# Antibody Fv design against a Myxococcota SCP2 domain-containing protein

The site on this SCP2 domain-containing protein from Myxococcota posed a problem of fit. Two helical stretches and the loop between them presented flexible methionines and other nonpolar side chains, interspersed with polar groups. An antibody had to cover that greasy surface without stranding hydrogen-bonding groups away from water. All structures and outcomes here were computed, and none was measured.

Target: MAETREFFEKYMPEKLVEKPNLVNEVKAVFRFDVTGAGIWVIDLKTPPGAVSEVVGDPPPADCVITVGKADWETVLDKPSYAMQLFMTGKLKASNIGLAMALQKILG

Starting Fv: VH: EVQLVESGGDLVKPGGSLKLSCAASRFTFSSNGMSWVRQTPDKRLEWVATILVDSSQKYYPDSVKGRFTISRDNAKNTLYLQMSSLRSEDTAMYYCARPKPDDGDYWGQGTSVTVSS VL: DVVMTQTPLSLPVSLGDQASISCRSSQSVDPDSIFTLFHWYLQKPGQSPKVLMYKISNRASGVSDRFSGSGSGTDFTLKISRVEAEDLGVYFCSQRNLISQTFGAGTKLELK

Here is the predicted structure of the unmutated complex.
């Protein structure tokens, strides 16, 4: 879970199965631009939700999260650091209101 | 320790304009989001504006939106609040603050703004 | 809109008394929340407000262990086990997120 690829490829797909109402709670598409690792989309708008790695041009999303690999893996290990990373600009969000739903994604 | 020193508070007439400054030192200013908070004469505290590290991300409550503009000059370690169309209800002590969720905020000593006929 | 309701608004005490201040928030804050945080501030006479307690129960640097904060959901309490003269002033509760902050009306702790 502290490893970027494992989070997007294993943990999140399992979470979507285990928590089927997460889509209804969030109702948005997130794109994670993880510098040094890759780009992933978490679709929490279209039931039952989906996670995919971006190949080629990044698609639009309701909220784009930009963060470095090391900082992202720190957040995966200790989600409480996400707010400090926001306040220091190391974790950026294109829609700050939707970024607060990261608590539901990381939790 | 963090230091925040506000200046530029004054007596102005309704409809007037004023620009507040906050000199920051003893922390990396360019790596921190910053806020203004005011205290009205009845001692109530009200958040006024926030600017993130990306200086284009600025946020305001409805009470000042369209009248106040927060800005920053990272080269000078200075935060600003441009106030226009001032009203008597804008009378307050204005504090510069550095929010820090993991160990609390730091606030300056404030600068006084009085809006009176 | 978040509304923070403090009670009482005025709290007269004698030195040595136990004191308790309540704050109710219109939006829930859990102790493990990462994007909505609850703090207490103290404003001593002639000074700017300063953080007293952060994240509900953590004392800011230099704050006496006579202060304790508790609560979850919408109901929060600040307790002073034995009031000393340096504790006098106005106490504010606050809820904040990434960009904004809301404060209670304040509780004035003052001598009888």
């Amino acid at each position: 879970m502290a490893e970027t690829r494992e989070f997007f490829e294993k943990y999140m797909p399992e979470k979507l199965v285990e928590k089927p109402n997460l889509v209804n709670e969030v109702k948005a598409v997130f794109r994670f631009d993880v510098t040094g690792a890759g780009i992933w989309v978490i679709d929490l708008k279209t039931p039952p939700g989906a996670v995919s790695e971006v190949v080629g041009d990044p698609p639009p999303a309701d909220c784009v999260i930009t963060v470095g690999k090391a900082d992202w893996e720190t957040v995966l290990d200790k989600p409480s650091y996400a707010m400090q990373l926001f306040m220091t600009g190391k974790l950026k969000a294109s829609n700050i209101g939707l970024a607060m739903a990261l608590q539901k994604i990381l939790g | 320790e963090v230091q925040l020193v506000e200046s530029g508070g004054d007596l102005v007439k309704p409809g007037g304009s004023l620009k507040l400054s906050c000199a920051a030192s003893r922390f990396t200013f360019s790596s921190n989001g910053m806020s203004w908070v005011r205290q009205t004469p009845d001692k109530r505290l009200e958040w006024v504006a926030t600017i993130l590290v990306d200086s284009s991300q600025k946020y305001y409550p409805d009470s000042v939106k369209g009248r106040f503009t927060i800005s920053r000059d990272n080269a000078k370690n200075t935060l600003y609040l441009q106030m226009s169309s001032l009203r008597s209800e804008d009378t307050a002590m204005y504090y510069c603050a550095r929010p820090k969720p993991d160990d609390g905020d730091y606030w300056g000593q404030g600068t006084s703004v009085t809006v009176s006929s | 809109d978040v509304v923070m309701t403090q009670t009482p608004l005025s709290l007269p005490v004698s030195l040595g008394d136990q004191a308790s201040i309540s704050c109710r928030s219109s939006q829930s804050v859990d102790p493990d929340s990462i994007f909505t945080l609850f703090h207490w501030y103290l404003q001593k006479p002639g000074q700017s407000p300063k953080v007293l307690m952060y994240k509900i129960s953590n004392r800011a640097s230099g704050v006496s262990d006579r202060f304790s904060g508790s609560g979850s959901g919408t109901d929060f309490t600040l307790k002073i086990s034995r009031v000393e003269a340096e504790d006098l002033g106005v106490y504010f509760c606050s809820q904040r997120n990434l960009i904004s902050q809301t404060f209670g009306a304040g509780t004035k702790l003052e001598l009888k």

Antibody residues are marked HC (heavy chain) or LC (light chain), and unmarked residues belong to the target. Numbering is sequential along each chain. Each candidate was built from and compared with the reference, the best design up to that point.

Candidate 1. After HC Y59R and LC F35G, predicted affinity was far lower. HC Tyr59 in CDR-H2 had rested against Ile96, and LC Phe35 in CDR-L1 against Ala82, Met83, Met100 and Leu102. The candidate could not be placed reliably on the target, so its contacts were unknown. Losing a ring that bridged both helices was a plausible cause, but the mutations were not separated.

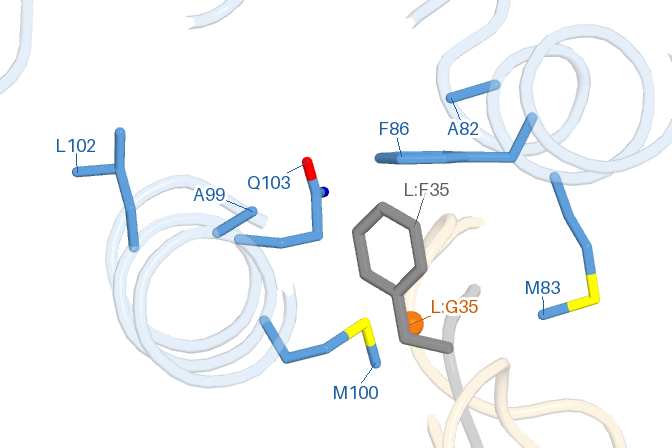
LC F35G near target Ala82, Met83, Met100 and Leu102, with the old side chain in gray, the new in orange and target residues in blue. In every panel, a dashed line is a polar contact in that particular model; a bond that most other predictions lack is treated as absent in the text.

Candidate 2. Under HC Y59S, predicted binding was essentially unaffected. The small serine lost the tyrosine's contact with Ile96, suggesting that this ring contributed little. The starting design remained the reference.

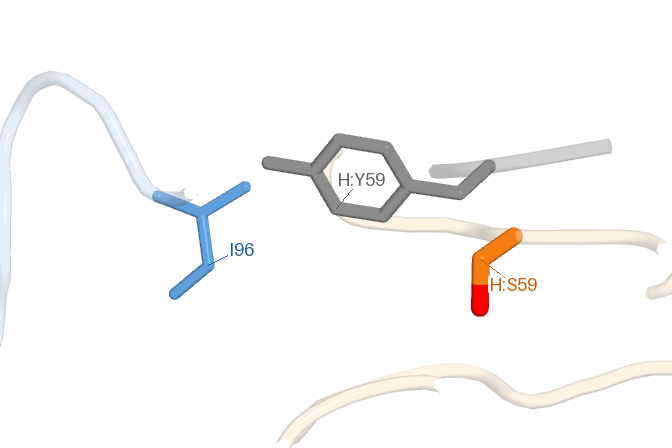
HC Y59S beside target Ile96.

Candidate 3. The HC P99V variant was modelled as neither a better nor a worse binder than the reference. In CDR-H3, valine lay against Met87 as proline had, one compact nonpolar group apparently serving as well as another. It was not kept.

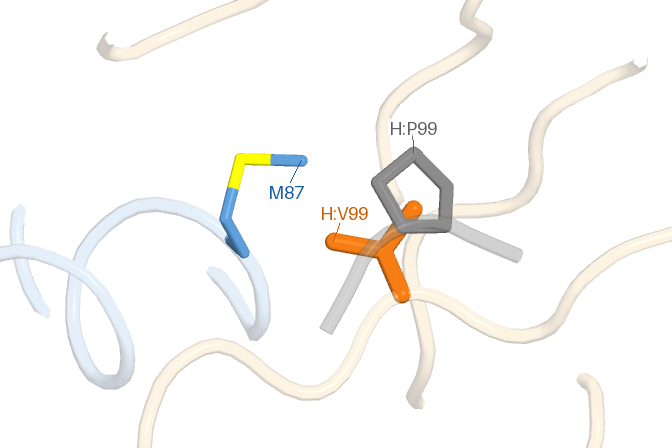
HC P99V beside target Met87.

Candidate 4. HC G33A improved predicted binding. HC Gly33 in CDR-H1 had formed a backbone-to-backbone hydrogen bond with Met87. Alanine preserved that bond and added nonpolar contact with the same residue, so its methyl group probably filled spare room without displacing the backbone. This became the reference.

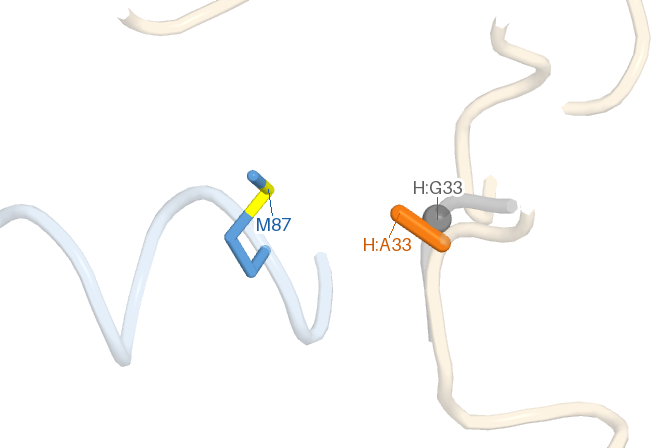
HC G33A beside target Met87.

Candidate 5. The predicted outcome for LC F35L with LC L98A was a large loss. LC Leu35 reached only Met100, giving up Ala82, Met83 and Leu102. In CDR-L3, LC Ala98 kept Phe86 but lost the leucine's contacts with Ile96 and Met100. New contacts from HC Asp102 to Gln84 and LC Ile34 to Ala82 did not compensate. Either truncation could have left the nonpolar patch underfilled, and both were discarded.

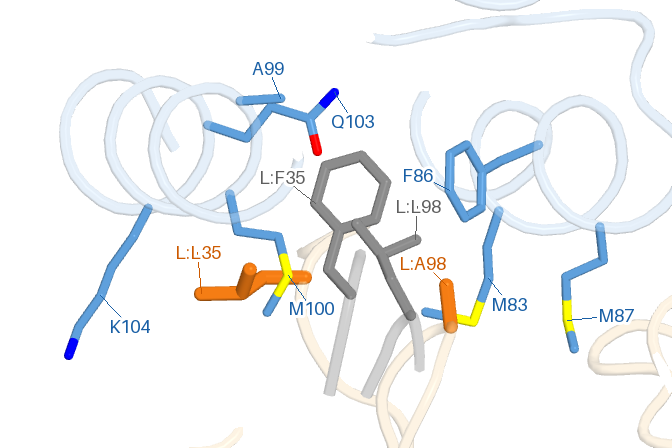
LC F35L and LC L98A near target Met83, Phe86 and Met100.

Candidate 6. The variant with HC S31D and LC S33D was expected to bind about as well as the reference. HC Asp31, like the serine, only grazed Met87 and Thr88. LC Asp33 turned a glancing contact with Gln103 into a hydrogen bond, whose benefit may have been offset by the cost of drawing a carboxylate away from water. The reference stood.

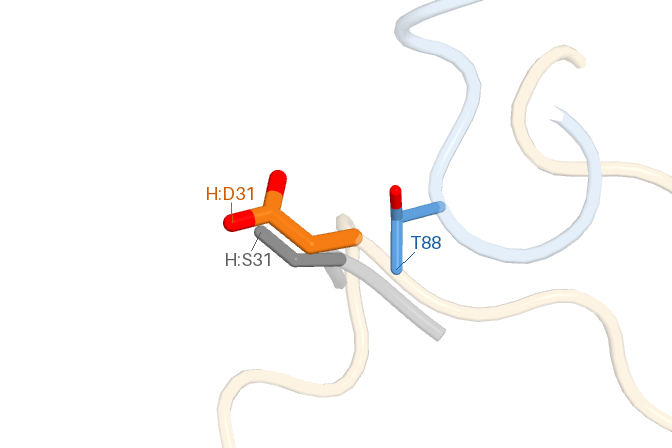
HC S31D beside target Thr88.

Candidate 7. After HC L52F and HC K100L, predicted affinity was higher. Neither original residue had touched the target consistently. HC Phe52 in CDR-H2 now reached Ile96, HC Leu100 in CDR-H3 brushed Gln84, Met87 and Thr88, and LC Ile99 gained contact with Met100. A larger ring and an uncharged side chain both plausibly suited this nonpolar surface, though their shares were unresolved. Both entered the new reference.

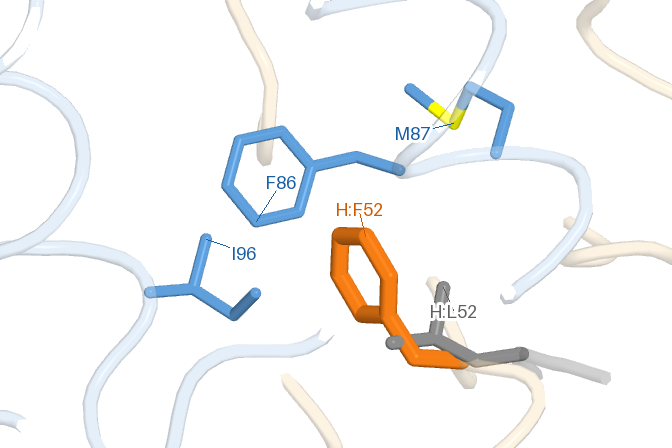
HC L52F near target Phe86, Met87 and Ile96.

Candidate 8. Under LC S33D alone, predicted binding was about the same. In this reference, LC Ser33 hydrogen-bonded to Gln103, whereas the aspartate only skimmed it. The LC Ile34 backbone also lost its bond to Gln103, while HC Gln57 gained bonds to the Ser94 and Ile96 backbone and HC Tyr59 to that of Ile96. These polar exchanges seemed to cancel, and the mutation was dropped.

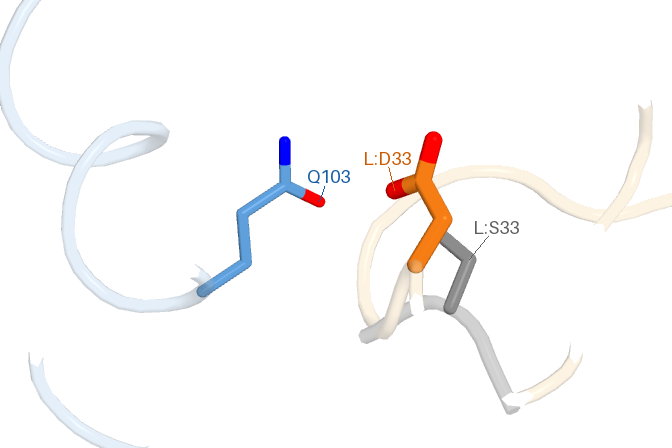
LC S33D beside target Gln103.

Candidate 9. The HC D103N variant looked no stronger or weaker than the reference in predicted binding. The CDR-H3 aspartate had just reached Gln84, and asparagine made no lasting contact. LC Ile99 also lost Met100. The charge at this peripheral position appeared unimportant, and the reference was retained.

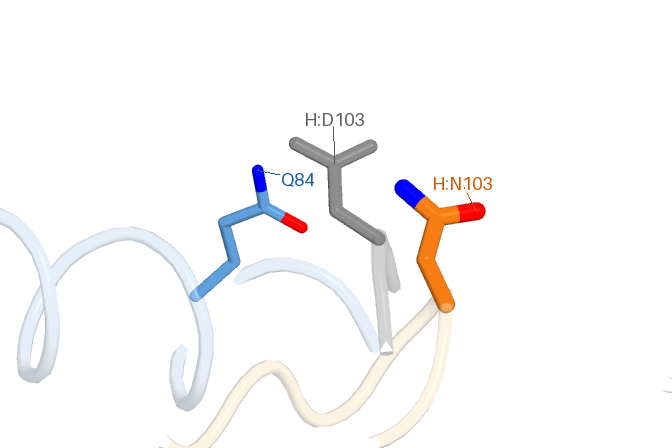
HC D103N beside target Gln84.

Candidate 10. HC P101L with LC F35Y greatly impaired predicted binding. HC Leu101 kept the proline's contacts with Met83 and Met87 but lost Gln84. LC Phe35 had been nestled among Ala82, Met83, Phe86, Met100, Leu102 and Gln103, whereas tyrosine retained only Gln103. LC Arg96 also lost Met83, and scattered gains elsewhere did not compensate. The hydroxyl may have been too polar or bulky for the pocket, although removing proline could also have loosened CDR-H3. Neither was kept.

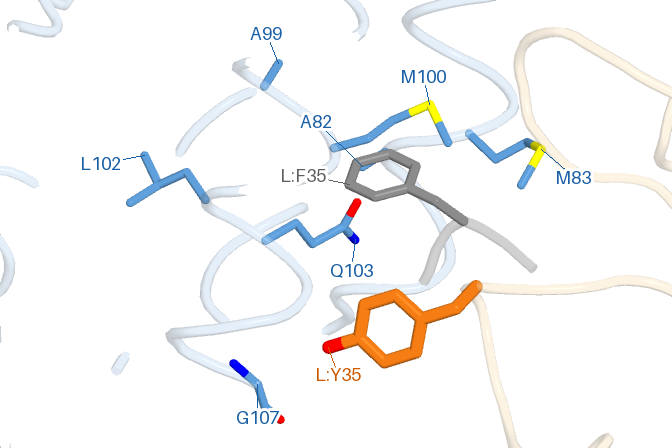
LC F35Y near target Ala82, Met83, Met100, Leu102 and Gln103.

Candidate 11. For HC L100S with LC S33D, the predicted outcome was a loss. HC Ser100 gave up the leucine's light contacts with Gln84, Met87 and Thr88, and LC Asp33 traded the serine's hydrogen bond for glancing contact with Gln103 and Lys104. Among other shifts, HC Pro101 lost Met87 and LC Phe35 lost Leu102. Since LC S33D alone had been neutral, HC L100S was the likelier cause, suggesting that nonpolar bulk there supported neighbouring contacts. The reference stood.

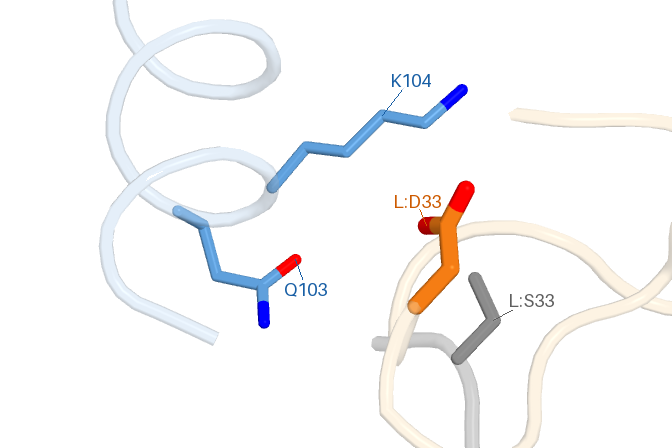
LC S33D near target Gln103 and Lys104.

Candidate 12. The HC N32H variant was expected to bind as tightly as the reference. Histidine, like asparagine, stayed at the fringe of Met87 and Thr88, while HC Pro101 lost contact with Met87. The larger CDR-H1 side chain apparently found nothing more to grip and was not adopted.

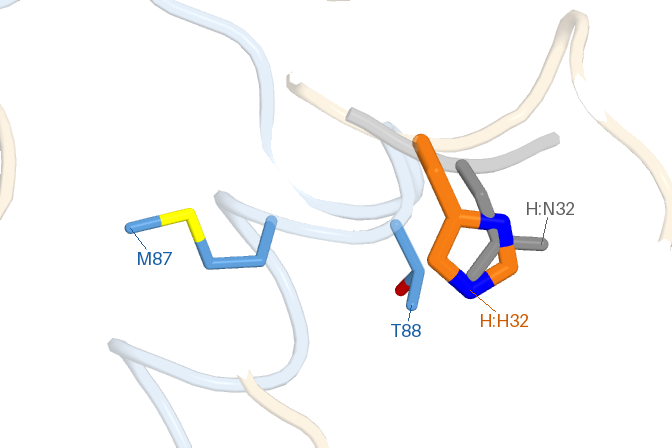
HC N32H near target Met87 and Thr88.

Candidate 13. After LC D32G and LC F35G, predicted affinity was lower. LC Asp32 had only grazed Gln103, and its replacement grazed Pro79. LC Gly35 lost the ring's extensive packing and merely brushed Met83 and Gln103. The LC Ile34 backbone bond to Gln103 and the LC Arg96 contact with Met83 also disappeared. An emptied pocket was the simplest explanation, though two glycines might also have made CDR-L1 too flexible. Both were discarded.

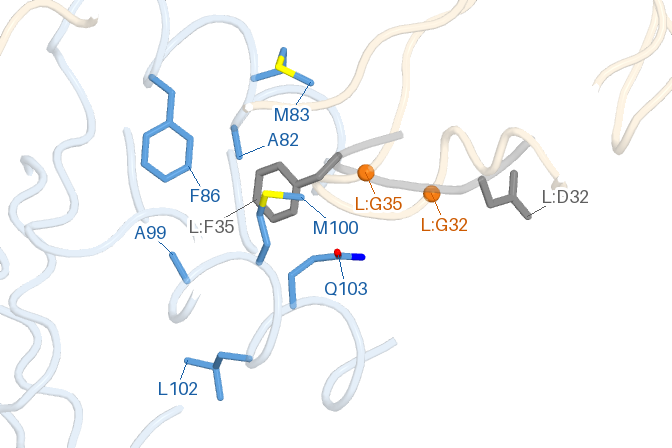
LC F35G and LC D32G near target Ala82, Met83, Phe86, Met100, Leu102 and Gln103.

Candidate 14. Under HC S31D and HC D105I, predicted binding was better. HC Asp31 extended the serine's marginal contact with Met87 and Thr88 to Gly89, and HC Phe52 gained contact with Met87. HC position 105, in CDR-H3, had no consistent contact before or after, so the contacts explained little. HC S31D had been part of a neutral pair earlier, hinting at an indirect effect of HC Ile105 without establishing one. Both were carried forward.

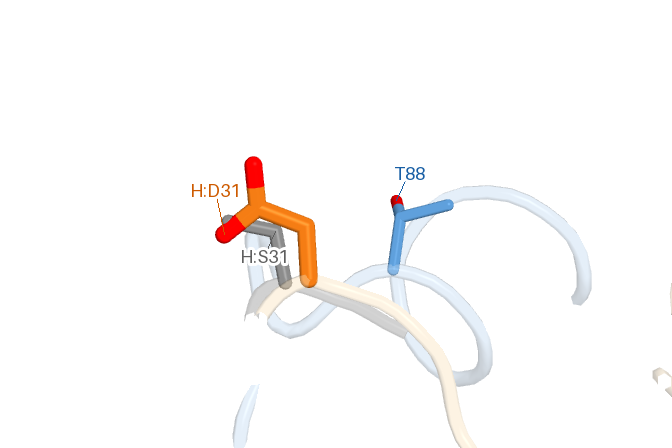
HC S31D beside target Thr88.

Candidate 15. The variant with LC S33D and LC F38L looked equivalent to the reference in predicted binding. Serine and aspartate at LC position 33 both just reached Gln103, and neither residue at LC position 38 engaged the target. The LC Ile34 backbone bond to Gln103 was lost at no evident cost. The pair was not kept.

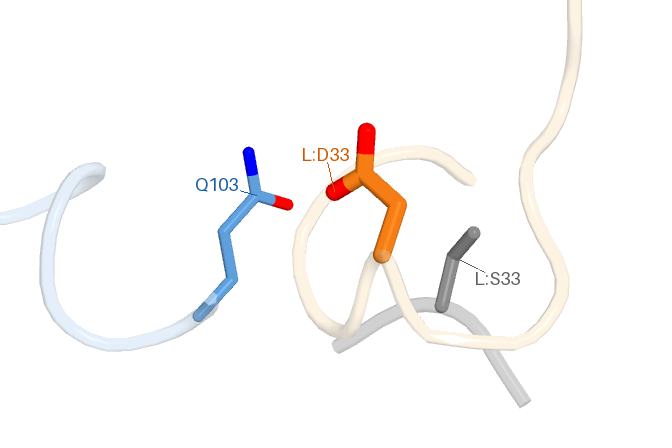
LC S33D beside target Gln103.

Candidate 16. LC D30G with LC S33D made little difference to predicted binding. LC position 30 stayed clear of the target, while LC Asp33 gained a hydrogen bond and closer packing with Gln103. LC Ile34 gained Ser80 but lost Leu106. Rearranging this edge again seemed to bring no net benefit, and the reference stood.

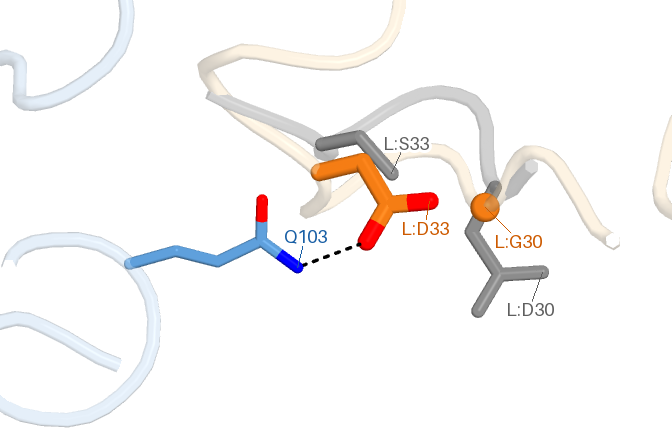
LC S33D and LC D30G near target Gln103.

Candidate 14 was the best design overall, carrying HC S31D, G33A, L52F, K100L and D105I with an unchanged LC. It was predicted to bind far better than the starting design, with a confidently modelled interface.

Final Fv: VH: EVQLVESGGDLVKPGGSLKLSCAASRFTFSDNAMSWVRQTPDKRLEWVATIFVDSSQKYYPDSVKGRFTISRDNAKNTLYLQMSSLRSEDTAMYYCARPLPDDGIYWGQGTSVTVSS VL: DVVMTQTPLSLPVSLGDQASISCRSSQSVDPDSIFTLFHWYLQKPGQSPKVLMYKISNRASGVSDRFSGSGSGTDFTLKISRVEAEDLGVYFCSQRNLISQTFGAGTKLELK

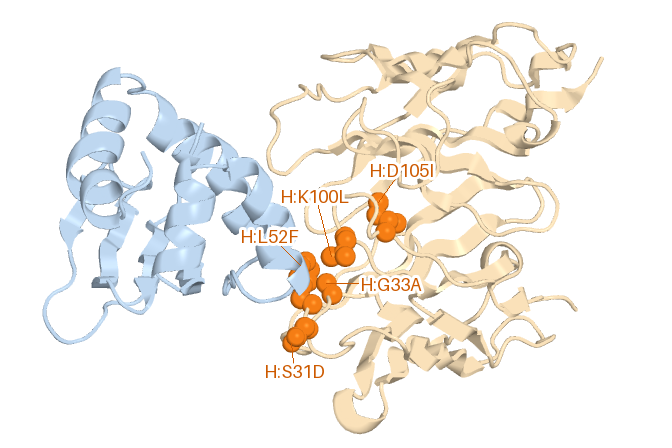
The final complex, with the target in pale blue, the binder in pale orange and side chains that differ from the start as orange spheres.

The predictions favored close nonpolar coverage of Met83, Phe86, Met87, Ile96 and Met100. On the LC, this meant Phe35 between the helices and Leu98 against target Phe86, Ile96 and Met100, flanked by LC Ile34, Leu37, Arg96, Asn97 and Ile99. On the HC, it meant a small Ala33 that both touched and hydrogen-bonded to target Met87, an aromatic HC Phe52 spanning Met87 and Ile96, a nonpolar HC Leu100, and HC Pro101 against Met83 and Gln84. HC Asp31 and HC Ile105 were favored as a pair, for unclear reasons.

The predictions argued against shrinking LC Phe35 or adding a hydroxyl to it, shortening LC Leu98, replacing HC Pro101 with leucine, or putting serine at HC position 100, although each was tested alongside another mutation. Polar adjustments around Gln84 and Gln103 brought no predicted gain, even when they added a hydrogen bond.